Engineer: A lone tryptophan sits in a loop at this site on the [ribosomal protein bS18]-alanine N-acetyltransferase from Zetaproteobacteria. The binder is an antibody Fv, numbered sequentially along each chain.

Target: MGLNYRSGTIDDIEHVFRLSRLVLDEAWSKNVMLQSLQVGYDLYVCYQETMLAGYVLSQDILLETQIMQVCVHQDVRGMGVGKTLMLMLMQDKQDADELMLEVRSSNALAQGFYAHLGFKQAGVRPNYYSKTKTKPREDAVVMVYSPA

Starting design: VH: DVQLQESGPSLVKPSQTLSLTCSVTGDSIILHAWSWIRKFPGNRLEYMGYVLILGNTYYNPSLKSRISITRDTSKNQYYLDLNSVTTEDTATYYCANVYGDYWGQGTLVTVSA VL: DIVLTQSPATLSVTPGNSVSLSCRASQSVSNYLHWYQQKSHESPRLLIKYASQSVSGIPSRFSGSGSGTDFTLSINSVETEDFGMYFCQQGYTYYITFGGGTKLEIK

Structure prediction before any mutation:
């Protein structure tokens, strides 16, 4: 069972939306996800046959690349999907001054994952994440990567 | 298809906080980066500051801690707060996306006793 | 702070003639220099991005050139609708600034 990595398109949005609802606490609506690609966001996808295994969504804005979503299907966690998708994005974005993302302060695993990729904590946004059914309001840790 | 409209007071007293709202239609504000720009009497433009997609902000150093730009995604609005205004803050205020593709029509704010 | 100095402050031109507007940066801004037009009682309108890139819906008589510190907006065969203010703007740093503007008026 091979993993296939490529740039994503509007044709991937149905799969991306469904995976985002499974993984993200505050997933965007399908219409907002579609609009993101229409306005020029970059999508990176990984498929295992017909199953979307993971994706990364980012936007270049002024001097930064801002990484909005990083999702990996639970059935393929530990197979390097997230790492490979992030490395694809980081390779494409070597001209940016900074790559930036945000992660829940309680999510030590994700913070460790991004730190291993070379991201460093740059700050905290108090009460950034709204309360959900399973999680309280929470700070976001801001992490940045500065390409050479 | 994206449209922006400024709203707020047209007259503010010195030392008060100027608060403006930009209402956005056509796209979700979470997809773009948003700015406040003002035009003084005499046709000088000043880029006041902006908020990027992840919510980080950058402000003109001349405005320092007087300025705050915030967003409310549930209302599809973003805001300007300018503290401790003086008559020198009298200007036409514009909301716009950071690339300047979309602009509000502007709102004149006069700071006067 | 990156200071953008525009010259001349006022430029009088007979419609049909061509003009060039200058913007000089206090330090290099690479190609992160953009041009705006603002007519009376209107919002600014983006004309040229990244020094020389065209913008959809802008007449082809507008063109930009330059890099680093010296930039030019050219208007070939000025039309009566072109009169108004012209501003350069840099985005090379996180602290975005405008030039002081050039007023283009009928001679």
């Amino acid at each position: 069972m091979g993993l296939n990595y490529r740039s994503g398109t509007i044709d991937d949005i149905e799969h991306v939306f469904r995976l985002s609802r499974l993984v993200l606490d505050e997933a965007w609506s399908k219409n907002v996800m579609l609009q993101s690609l229409q306005v020029g966001y970059d999508l990176y996808v990984c498929y295992q046959e017909t199953m979307l295994a993971g994706y990364v969504l980012s936007q270049d804005i002024l001097l930064e690349t801002q990484i909005m979503q990083v999702c990996v299907h639970q059935d393929v966690r530990g197979m390097g999907v997230g790492k490979t998708l992030m490395l694809m994005l980081m390779q494409d974005k070597q001209d940016a001054d900074e790559l930036m993302l945000e992660v829940r302060s309680s999510n030590a695993l994700a913070q460790g994952f991004y730190a291993h990729l070379g991201f460093k904590q740059a700050g905290v946004r108090p009460n950034y994440y709204s309360k959900t059914k399973t999680k309280p309001r929470e700070d976001a840790v801001v992490m940045v990567y500065s390409p050479a | 298809d994206v449209q922006l409209q400024e709203s707020g007071p047209s007259l503010v007293k010195p030392s008060q906080t100027l608060s403006l709202t930009c209402s956005v239609t056509g796209d979700s504000i979470i997809l773009h980066a948003w700015s406040w720009i003002r035009k003084f009497p005499g046709n000088r433009l000043e880029y006041m500051g902006y908020v990027l997609i992840l919510g980080n902000t950058y402000y003109n150093p001349s405005l320092k801690s007087r300025i705050s730009i915030t967003r409310d995604t549930s209302k599809n609005q973003y805001y300007l707060d300018l503290n401790s205004v003086t008559t020198e803050d009298t200007a036409t205020y514009y909301c716009a996306n950071v690339y300047g593709d979309y602009w509000g029509q502007g709102t004149l704010v006069t700071v006067s006793a | 702070d990156i200071v953008l100095t525009q010259s001349p402050a006022t430029l009088s031109v007979t419609p049909g003639n061509s003009v060039s507007l200058s913007c000089r940066a206090s330090q290099s801004v690479s190609n992160y220099l953009h041009w705006y037009q603002q007519k009376s009682h209107e919002s600014p309108r983006l004309l040229i991005k990244y020094a020389s890139q065209s913008v959809s819906g802008i007449p082809s008589r507008f063109s930009g050139s330059g890099s680093g510190t010296d930039f030019t907006l050219s208007i070939n065969s000025v039309e009566t609708e072109d009169f108004g203010m012209y501003f350069c703007q840099q985005g090379y740093t996180y602290y975005i600034t405008f030039g002081g503007g050039t007023k283009l008026e009928i001679k």

Analyst: However plausible they sound, all the structures and binding effects here are computed, not measured.

Engineer: The first trial is heavy-chain L31G+G55D with light-chain I96R. Heavy-chain Leu31, in CDR-H1, nestles among the target's Trp28, Val32, Gln35, Ser36 and Tyr41, its backbone hydrogen-bonded to that tyrosine. Heavy-chain Gly55 grazes target Arg125, and light-chain Ile96 grazes target Leu62. What do these edits do to binding?

Analyst: They weaken predicted binding greatly, and no reliable pose emerges. Glycine probably leaves the leucine's niche empty, though the new charges could also contribute. The starting design remains the running best.

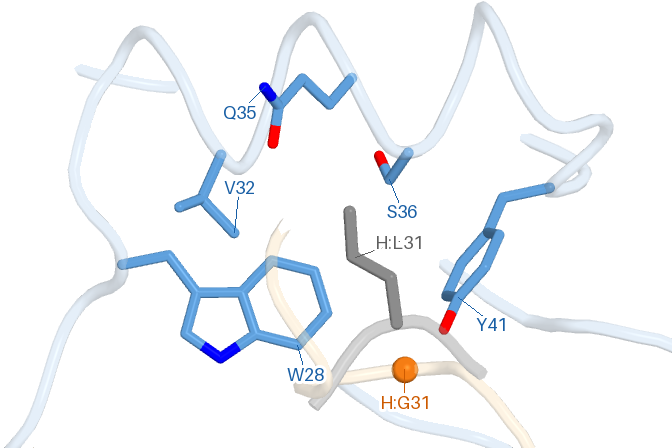
Heavy-chain L31G laid onto the earlier design's pose, with the old side chain gray, the new residue orange, and target Trp28, Val32, Gln35, Ser36 and Tyr41 blue. Only one of the repeated predictions is pictured each time, with dashes for its possible hydrogen bonds; some don't hold up in repeat predictions, and the text doesn't count them.

Engineer: Next is heavy-chain Y99E with light-chain Y32R+Y92A. Heavy-chain Tyr99, in CDR-H3, lies against target Ile61 and Leu62 and hydrogen-bonds to the latter's backbone. Both light-chain tyrosines only brush target Leu63. If this variant were made, would it lose grip?

Analyst: No, its predicted grip would tighten, and it becomes the running best. Heavy-chain Glu99 keeps the contact with target Ile61, while light-chain Arg32 takes over the bond to the target's Leu62 backbone and rests on Leu63. Light-chain Tyr94 gains a hydrogen bond to target Glu64, and light-chain Ile96 settles against target Leu62. Arginine's long reach and hydrogen-bond donors may suit this loop, but no edit can be credited separately.

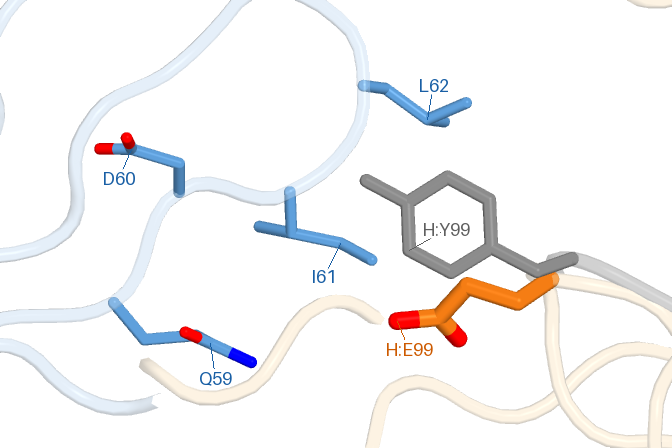
Heavy-chain Y99E beside target Gln59, Asp60, Ile61 and Leu62.

Engineer: Now heavy-chain L31N with light-chain Y94I+I96S. The leucine occupies its niche by target Trp28. In CDR-L3, the tyrosine contacts target Leu63 and Glu64, and the isoleucine meets target Leu62. If the binder carried these, would binding get stronger?

Analyst: No, it is predicted to weaken sharply. The binder takes a different pose, with heavy-chain Asn31 against the target's Arg125 and Val142 and bonded to its Val124 backbone. Light-chain Ile94 retains only target Leu63, and light-chain Ser96 hardly reaches target Leu62. Losing nonpolar bulk on both chains plausibly undermines the earlier pose.

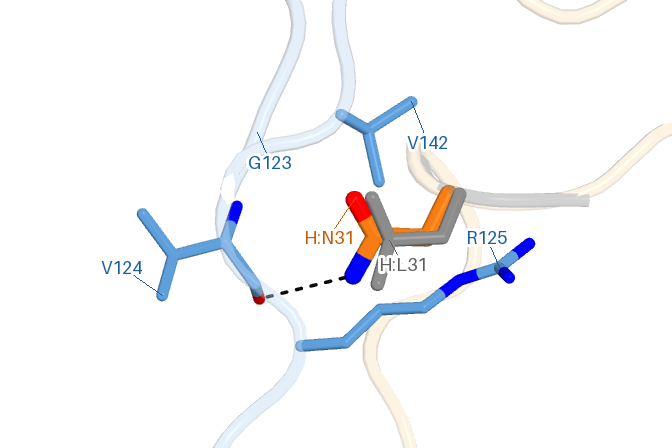
Heavy-chain L31N, with the old binder laid onto the new pose, near target Gly123, Val124, Arg125 and Val142.

Engineer: Consider heavy-chain L31I+L52I+I53V. Besides that same niche, this involves CDR-H2, where Leu52 touches target Ile61, Glu64 and Gln66. Heavy-chain Ile53 touches target Tyr41, Gln59 and Met68, and its backbone bonds to target Gln66. Is this likely to be harmful?

Analyst: Yes, very harmful in the prediction. Heavy-chain Ile31 loses target Val32, while the new residues at 52 and 53 pack only against target Gln66 and Met68, respectively. Heavy-chain Asn56 also loses its hydrogen bonds to target Glu64 and Gln66, and fresh CDR-H1 contacts don't compensate. All the replacements are hydrophobic, so shape seems to matter too.

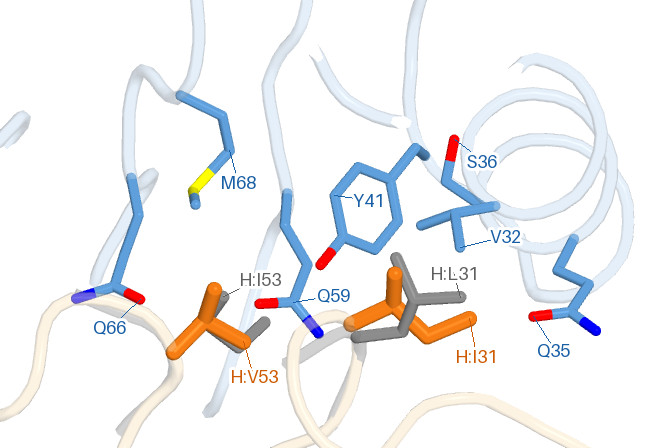
Heavy-chain L31I+I53V among target Val32, Gln35, Ser36, Tyr41, Gln59, Gln66 and Met68.

Engineer: What does heavy-chain L52Y alone do to binding, replacing the leucine against target Ile61, Glu64 and Gln66?

Analyst: It weakens modelled binding greatly. The tyrosine keeps those neighbours, adds target Leu62 and bonds to the backbone of target Ile61, while heavy-chain Glu99 loses touch with that isoleucine. These contacts don't explain so large a drop, though the ring may crowd the site.

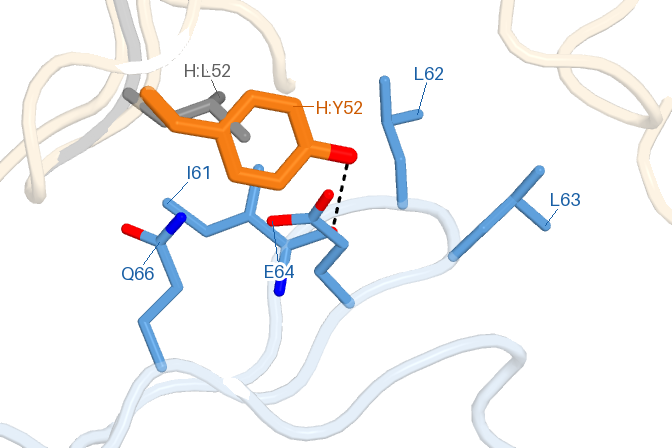
Heavy-chain L52Y with target Ile61, Leu62, Leu63, Glu64 and Gln66.

Engineer: Then comes heavy-chain D27T+L54V+Y58V. The aspartate skims target Gln35 and Val39. The leucine lies across target Gln66, Met68, Met100 and Leu101, its backbone bonded to target Gln66 and Tyr128. The tyrosine at 58 hydrogen-bonds to target Glu64. Would this variant lose grip?

Analyst: Yes, its grip is expected to loosen. Heavy-chain Val54 touches target Gln66, Glu102 and Tyr128, but loses the methionines and the backbone bonds. Heavy-chain Val58 has no lasting contact, and Thr27 on that chain stays peripheral. Other CDR-H2 bonds to target Glu64 and Gln66 also disappear. Probably valine is too short at 54, and it lacks the hydroxyl used at 58.

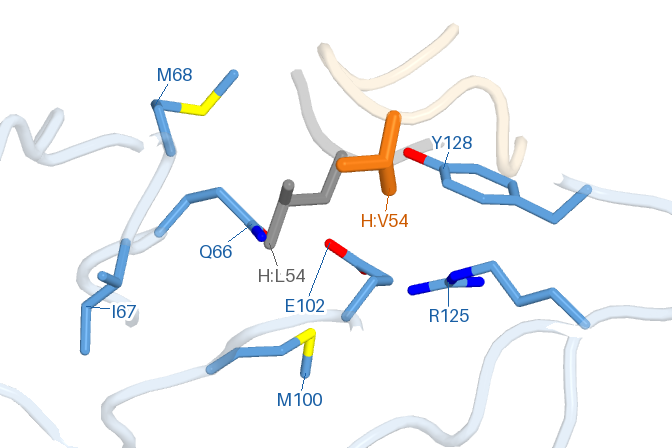
Heavy-chain L54V near target Gln66, Met68, Met100, Glu102 and Tyr128.

Engineer: Heavy-chain Y50Q+L54Y+V98D changes that leucine again, along with a tyrosine against target Leu62 and a valine against target Ile61 and Leu62. Would binding get stronger?

Analyst: No, it is computed to be far weaker, with no dependable pose. Aspartate beside hydrophobic target residues could be costly, as could a bulky ring at heavy-chain 54, but their effects aren't separable.

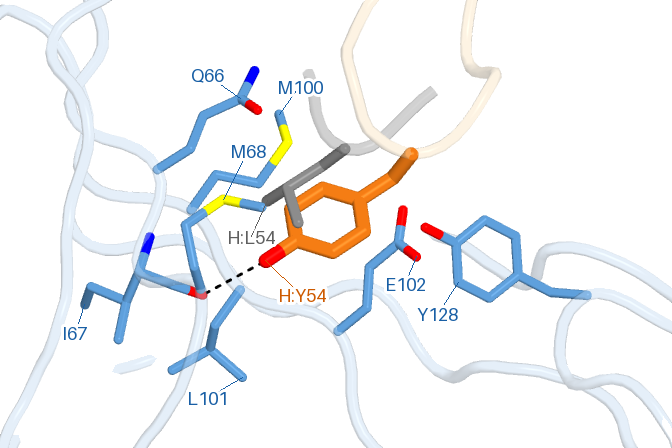
Heavy-chain L54Y with target Gln66, Met68, Met100, Leu101, Glu102 and Tyr128.

Engineer: Light-chain N31T changes a CDR-L1 asparagine with no persistent target contact. Is it likely to be harmful?

Analyst: No, it is predicted to be neutral. Threonine doesn't engage the target either, which probably explains it. The edit isn't kept.

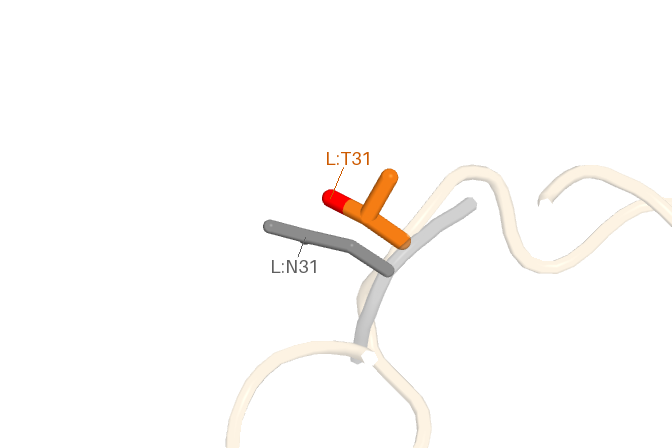
Light-chain N31T, with no target residue near enough to draw.

Engineer: What does heavy-chain L31Q do by itself, replacing the leucine among target Trp28, Val32, Gln35, Ser36 and Tyr41?

Analyst: It weakens predicted binding severely and leaves no trustworthy pose. This trial isolates the position. Together with the glycine, asparagine and isoleucine variants, it suggests that the niche prefers a nonpolar side chain, perhaps one of leucine's particular shape.

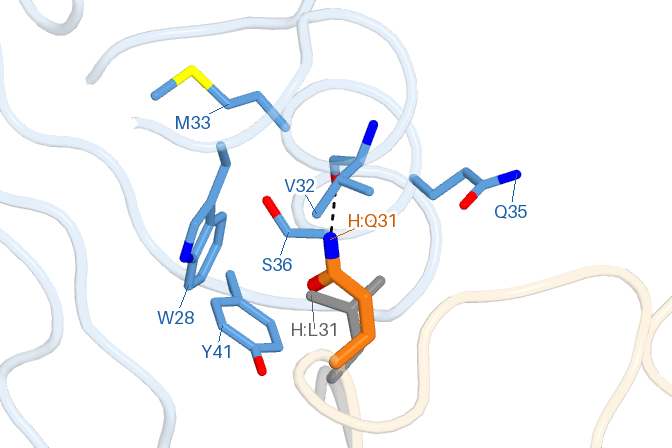
Heavy-chain L31Q amid target Trp28, Val32, Met33, Gln35, Ser36 and Tyr41.

Engineer: Heavy-chain G55A adds a methyl group to the CDR-H2 glycine that grazes target Arg125. Would that variant lose grip?

Analyst: No, its modelled grip stays about the same, and the running best stands. Alanine brushes target Arg125 and Tyr128, and a backbone bond from heavy-chain Leu54 switches from that tyrosine to that arginine. It looks like an even exchange.

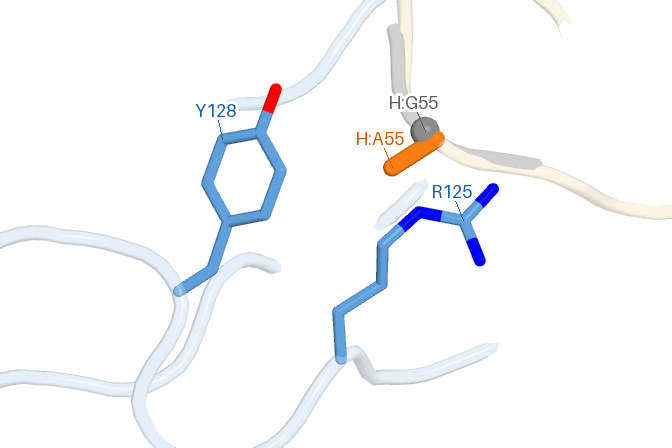
Heavy-chain G55A beside target Arg125 and Tyr128.

Engineer: Heavy-chain Y50V+G55Q+V98F changes the same glycine, plus the tyrosine on target Leu62 and the valine on target Ile61 and Leu62. If the binder carried these, would it bind more strongly?

Analyst: No, predicted binding would stay about level, so they aren't adopted. Heavy-chain Val50 falls out of contact, but that chain's Leu52 and Tyr58 now reach target Leu62. Heavy-chain Phe98 keeps the valine's partners, and heavy-chain Gln55 meets target Tyr128. Heavy-chain Glu99 loses target Ile61, and light-chain Tyr94 loses its bond to target Glu64. Gains and losses may simply cancel.

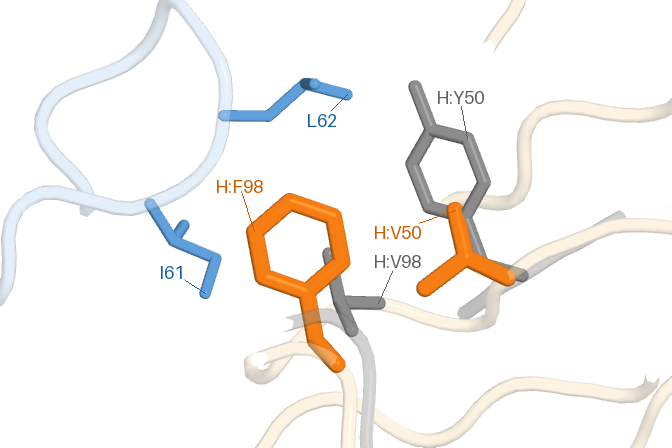
Heavy-chain Y50V+V98F with target Ile61 and Leu62.

Engineer: Heavy-chain I53P replaces the isoleucine that touches target Tyr41, Gln59 and Met68 and bonds through its backbone to target Gln66. Is it likely to be harmful?

Analyst: No, it is predicted to be beneficial, and this becomes the running best. Proline keeps only target Met68, and heavy-chain Val98 loses target Ile61. However, heavy-chain Ser28 now rests on target Val32 and makes a backbone bond to target Gln35, while the heavy-chain Leu31 backbone gains one to target Gln59. Proline may stiffen CDR-H2 in a shape that lets CDR-H1 sit closer.

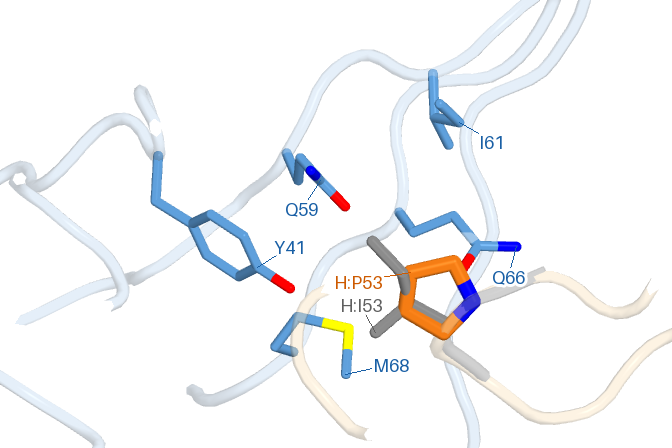
Heavy-chain I53P near target Tyr41, Gln59, Ile61, Gln66 and Met68.

Engineer: Take heavy-chain S28P+H32R+D101E. The serine has those contacts with target Val32 and Gln35, the histidine leans on target Val39, and the aspartate has no stable target partner. What do these do to binding?

Analyst: Nothing notable; computed binding holds steady, and they aren't carried forward. Proline and arginine keep the same neighbours, and glutamate stays unengaged. Heavy-chain Gly26 now supplies a backbone bond to target Gln35, perhaps making up for the serine's.

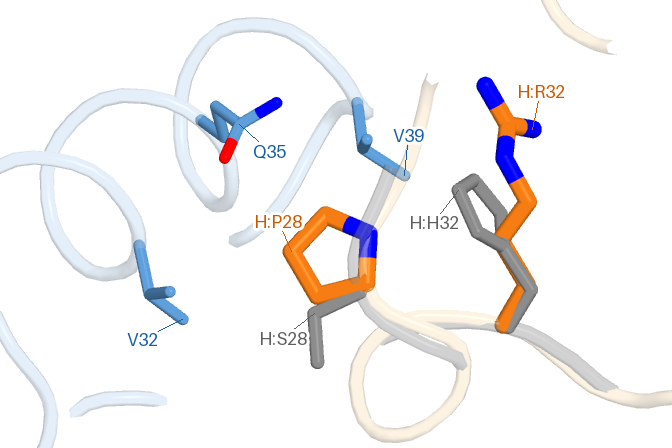
Heavy-chain S28P+H32R beside target Val32, Gln35 and Val39.

Engineer: Next is heavy-chain N56Y+Y58H with light-chain Y94W. Heavy-chain Asn56 hydrogen-bonds to target Glu64 and Gln66 and touches target Met100. Heavy-chain Tyr58 bonds to the same glutamate, and light-chain Tyr94 lies against target Leu63 and Glu64. Would this variant lose grip?

Analyst: Yes, its predicted grip would loosen. Heavy-chain Tyr56 retains target Met100 but forfeits the hydrogen bonds, whereas heavy-chain His58 preserves its bond. Light-chain Trp94 touches target Leu63 and Glu98. Losing the asparagine's compact amide, which both donates and accepts hydrogen bonds, is a plausible cause, though it isn't isolated.

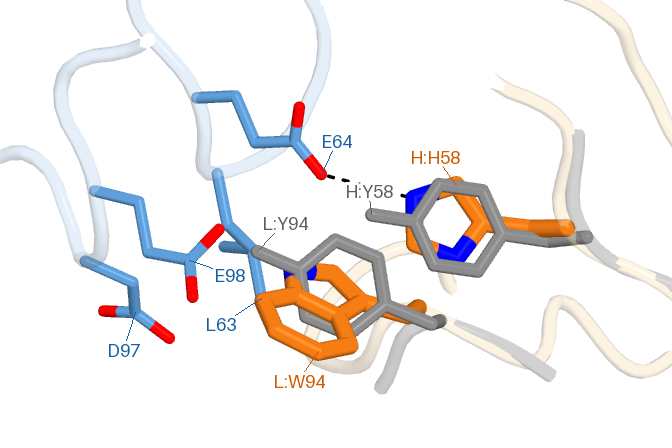
Light-chain Y94W and heavy-chain Y58H with target Leu63, Glu64, Asp97 and Glu98.

Engineer: Light-chain T93N changes a CDR-L3 threonine that just reaches target Leu63. Would binding get stronger?

Analyst: No, it is expected to stay about the same, and the edit isn't kept. Asparagine's contact is equally marginal, probably explaining the result. A new backbone bond from heavy-chain Gly55 to target Arg125 brings no evident benefit.

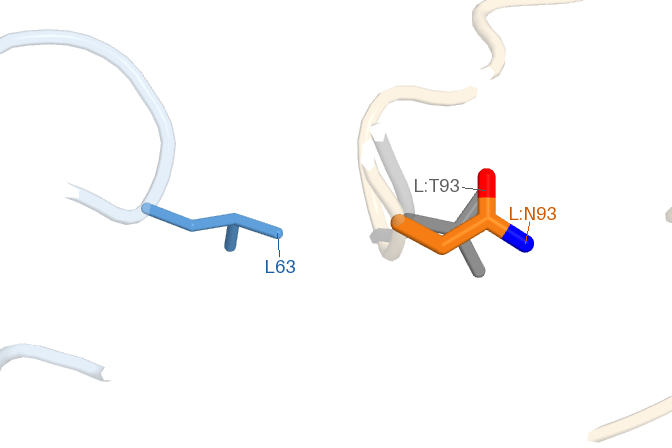
Light-chain T93N beside target Leu63.

Engineer: Which design is best overall?

Analyst: The one carrying heavy-chain I53P+Y99E and light-chain Y32R+Y92A. It is predicted to bind far better than the start, with a confidently modelled interface.

Final design: VH: DVQLQESGPSLVKPSQTLSLTCSVTGDSIILHAWSWIRKFPGNRLEYMGYVLPLGNTYYNPSLKSRISITRDTSKNQYYLDLNSVTTEDTATYYCANVEGDYWGQGTLVTVSA VL: DIVLTQSPATLSVTPGNSVSLSCRASQSVSNRLHWYQQKSHESPRLLIKYASQSVSGIPSRFSGSGSGTDFTLSINSVETEDFGMYFCQQGATYYITFGGGTKLEIK

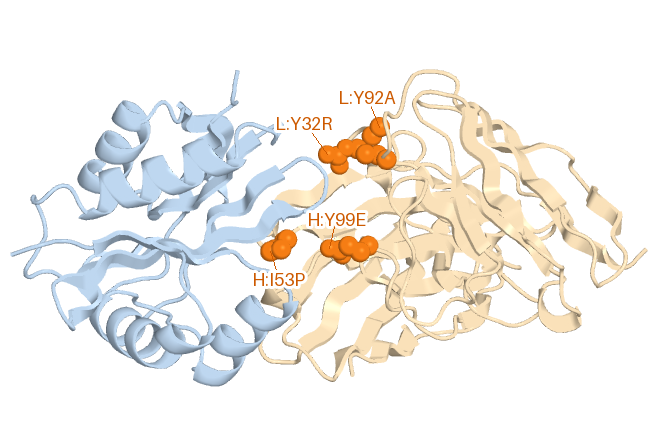
The whole final complex, with the target pale blue, the binder pale orange and side chains that differ from the start as orange spheres.

Engineer: So what does this target want from a binder?

Analyst: The predictions favor leucine at heavy-chain 31, in the niche by target Trp28 and Tyr41. Along the target's strands, they favor heavy-chain Leu52, Pro53 and Leu54 covering target Ile61, Met68 and Met100, with heavy-chain Asn56 and Tyr58 supplying hydrogen bonds around target Glu64 and Gln66. At the target's Leu62 and Leu63 loop, they favor a hydrophobic residue at heavy-chain 98, alongside light-chain Tyr94, Ile96 and a backbone-binding Arg32. Of these preferences, only those at heavy-chain 31, 52 and 53 rest on single edits.

Light-chain 31 and 93 and heavy-chain 55 tolerate the modest changes tried singly. The predictions argue against polar or tiny residues at heavy-chain 31, tyrosine at heavy-chain 52, and combinations that strip CDR-H2 of its hydrogen bonds. Even swaps between similar hydrophobic side chains call for caution where the fit is close.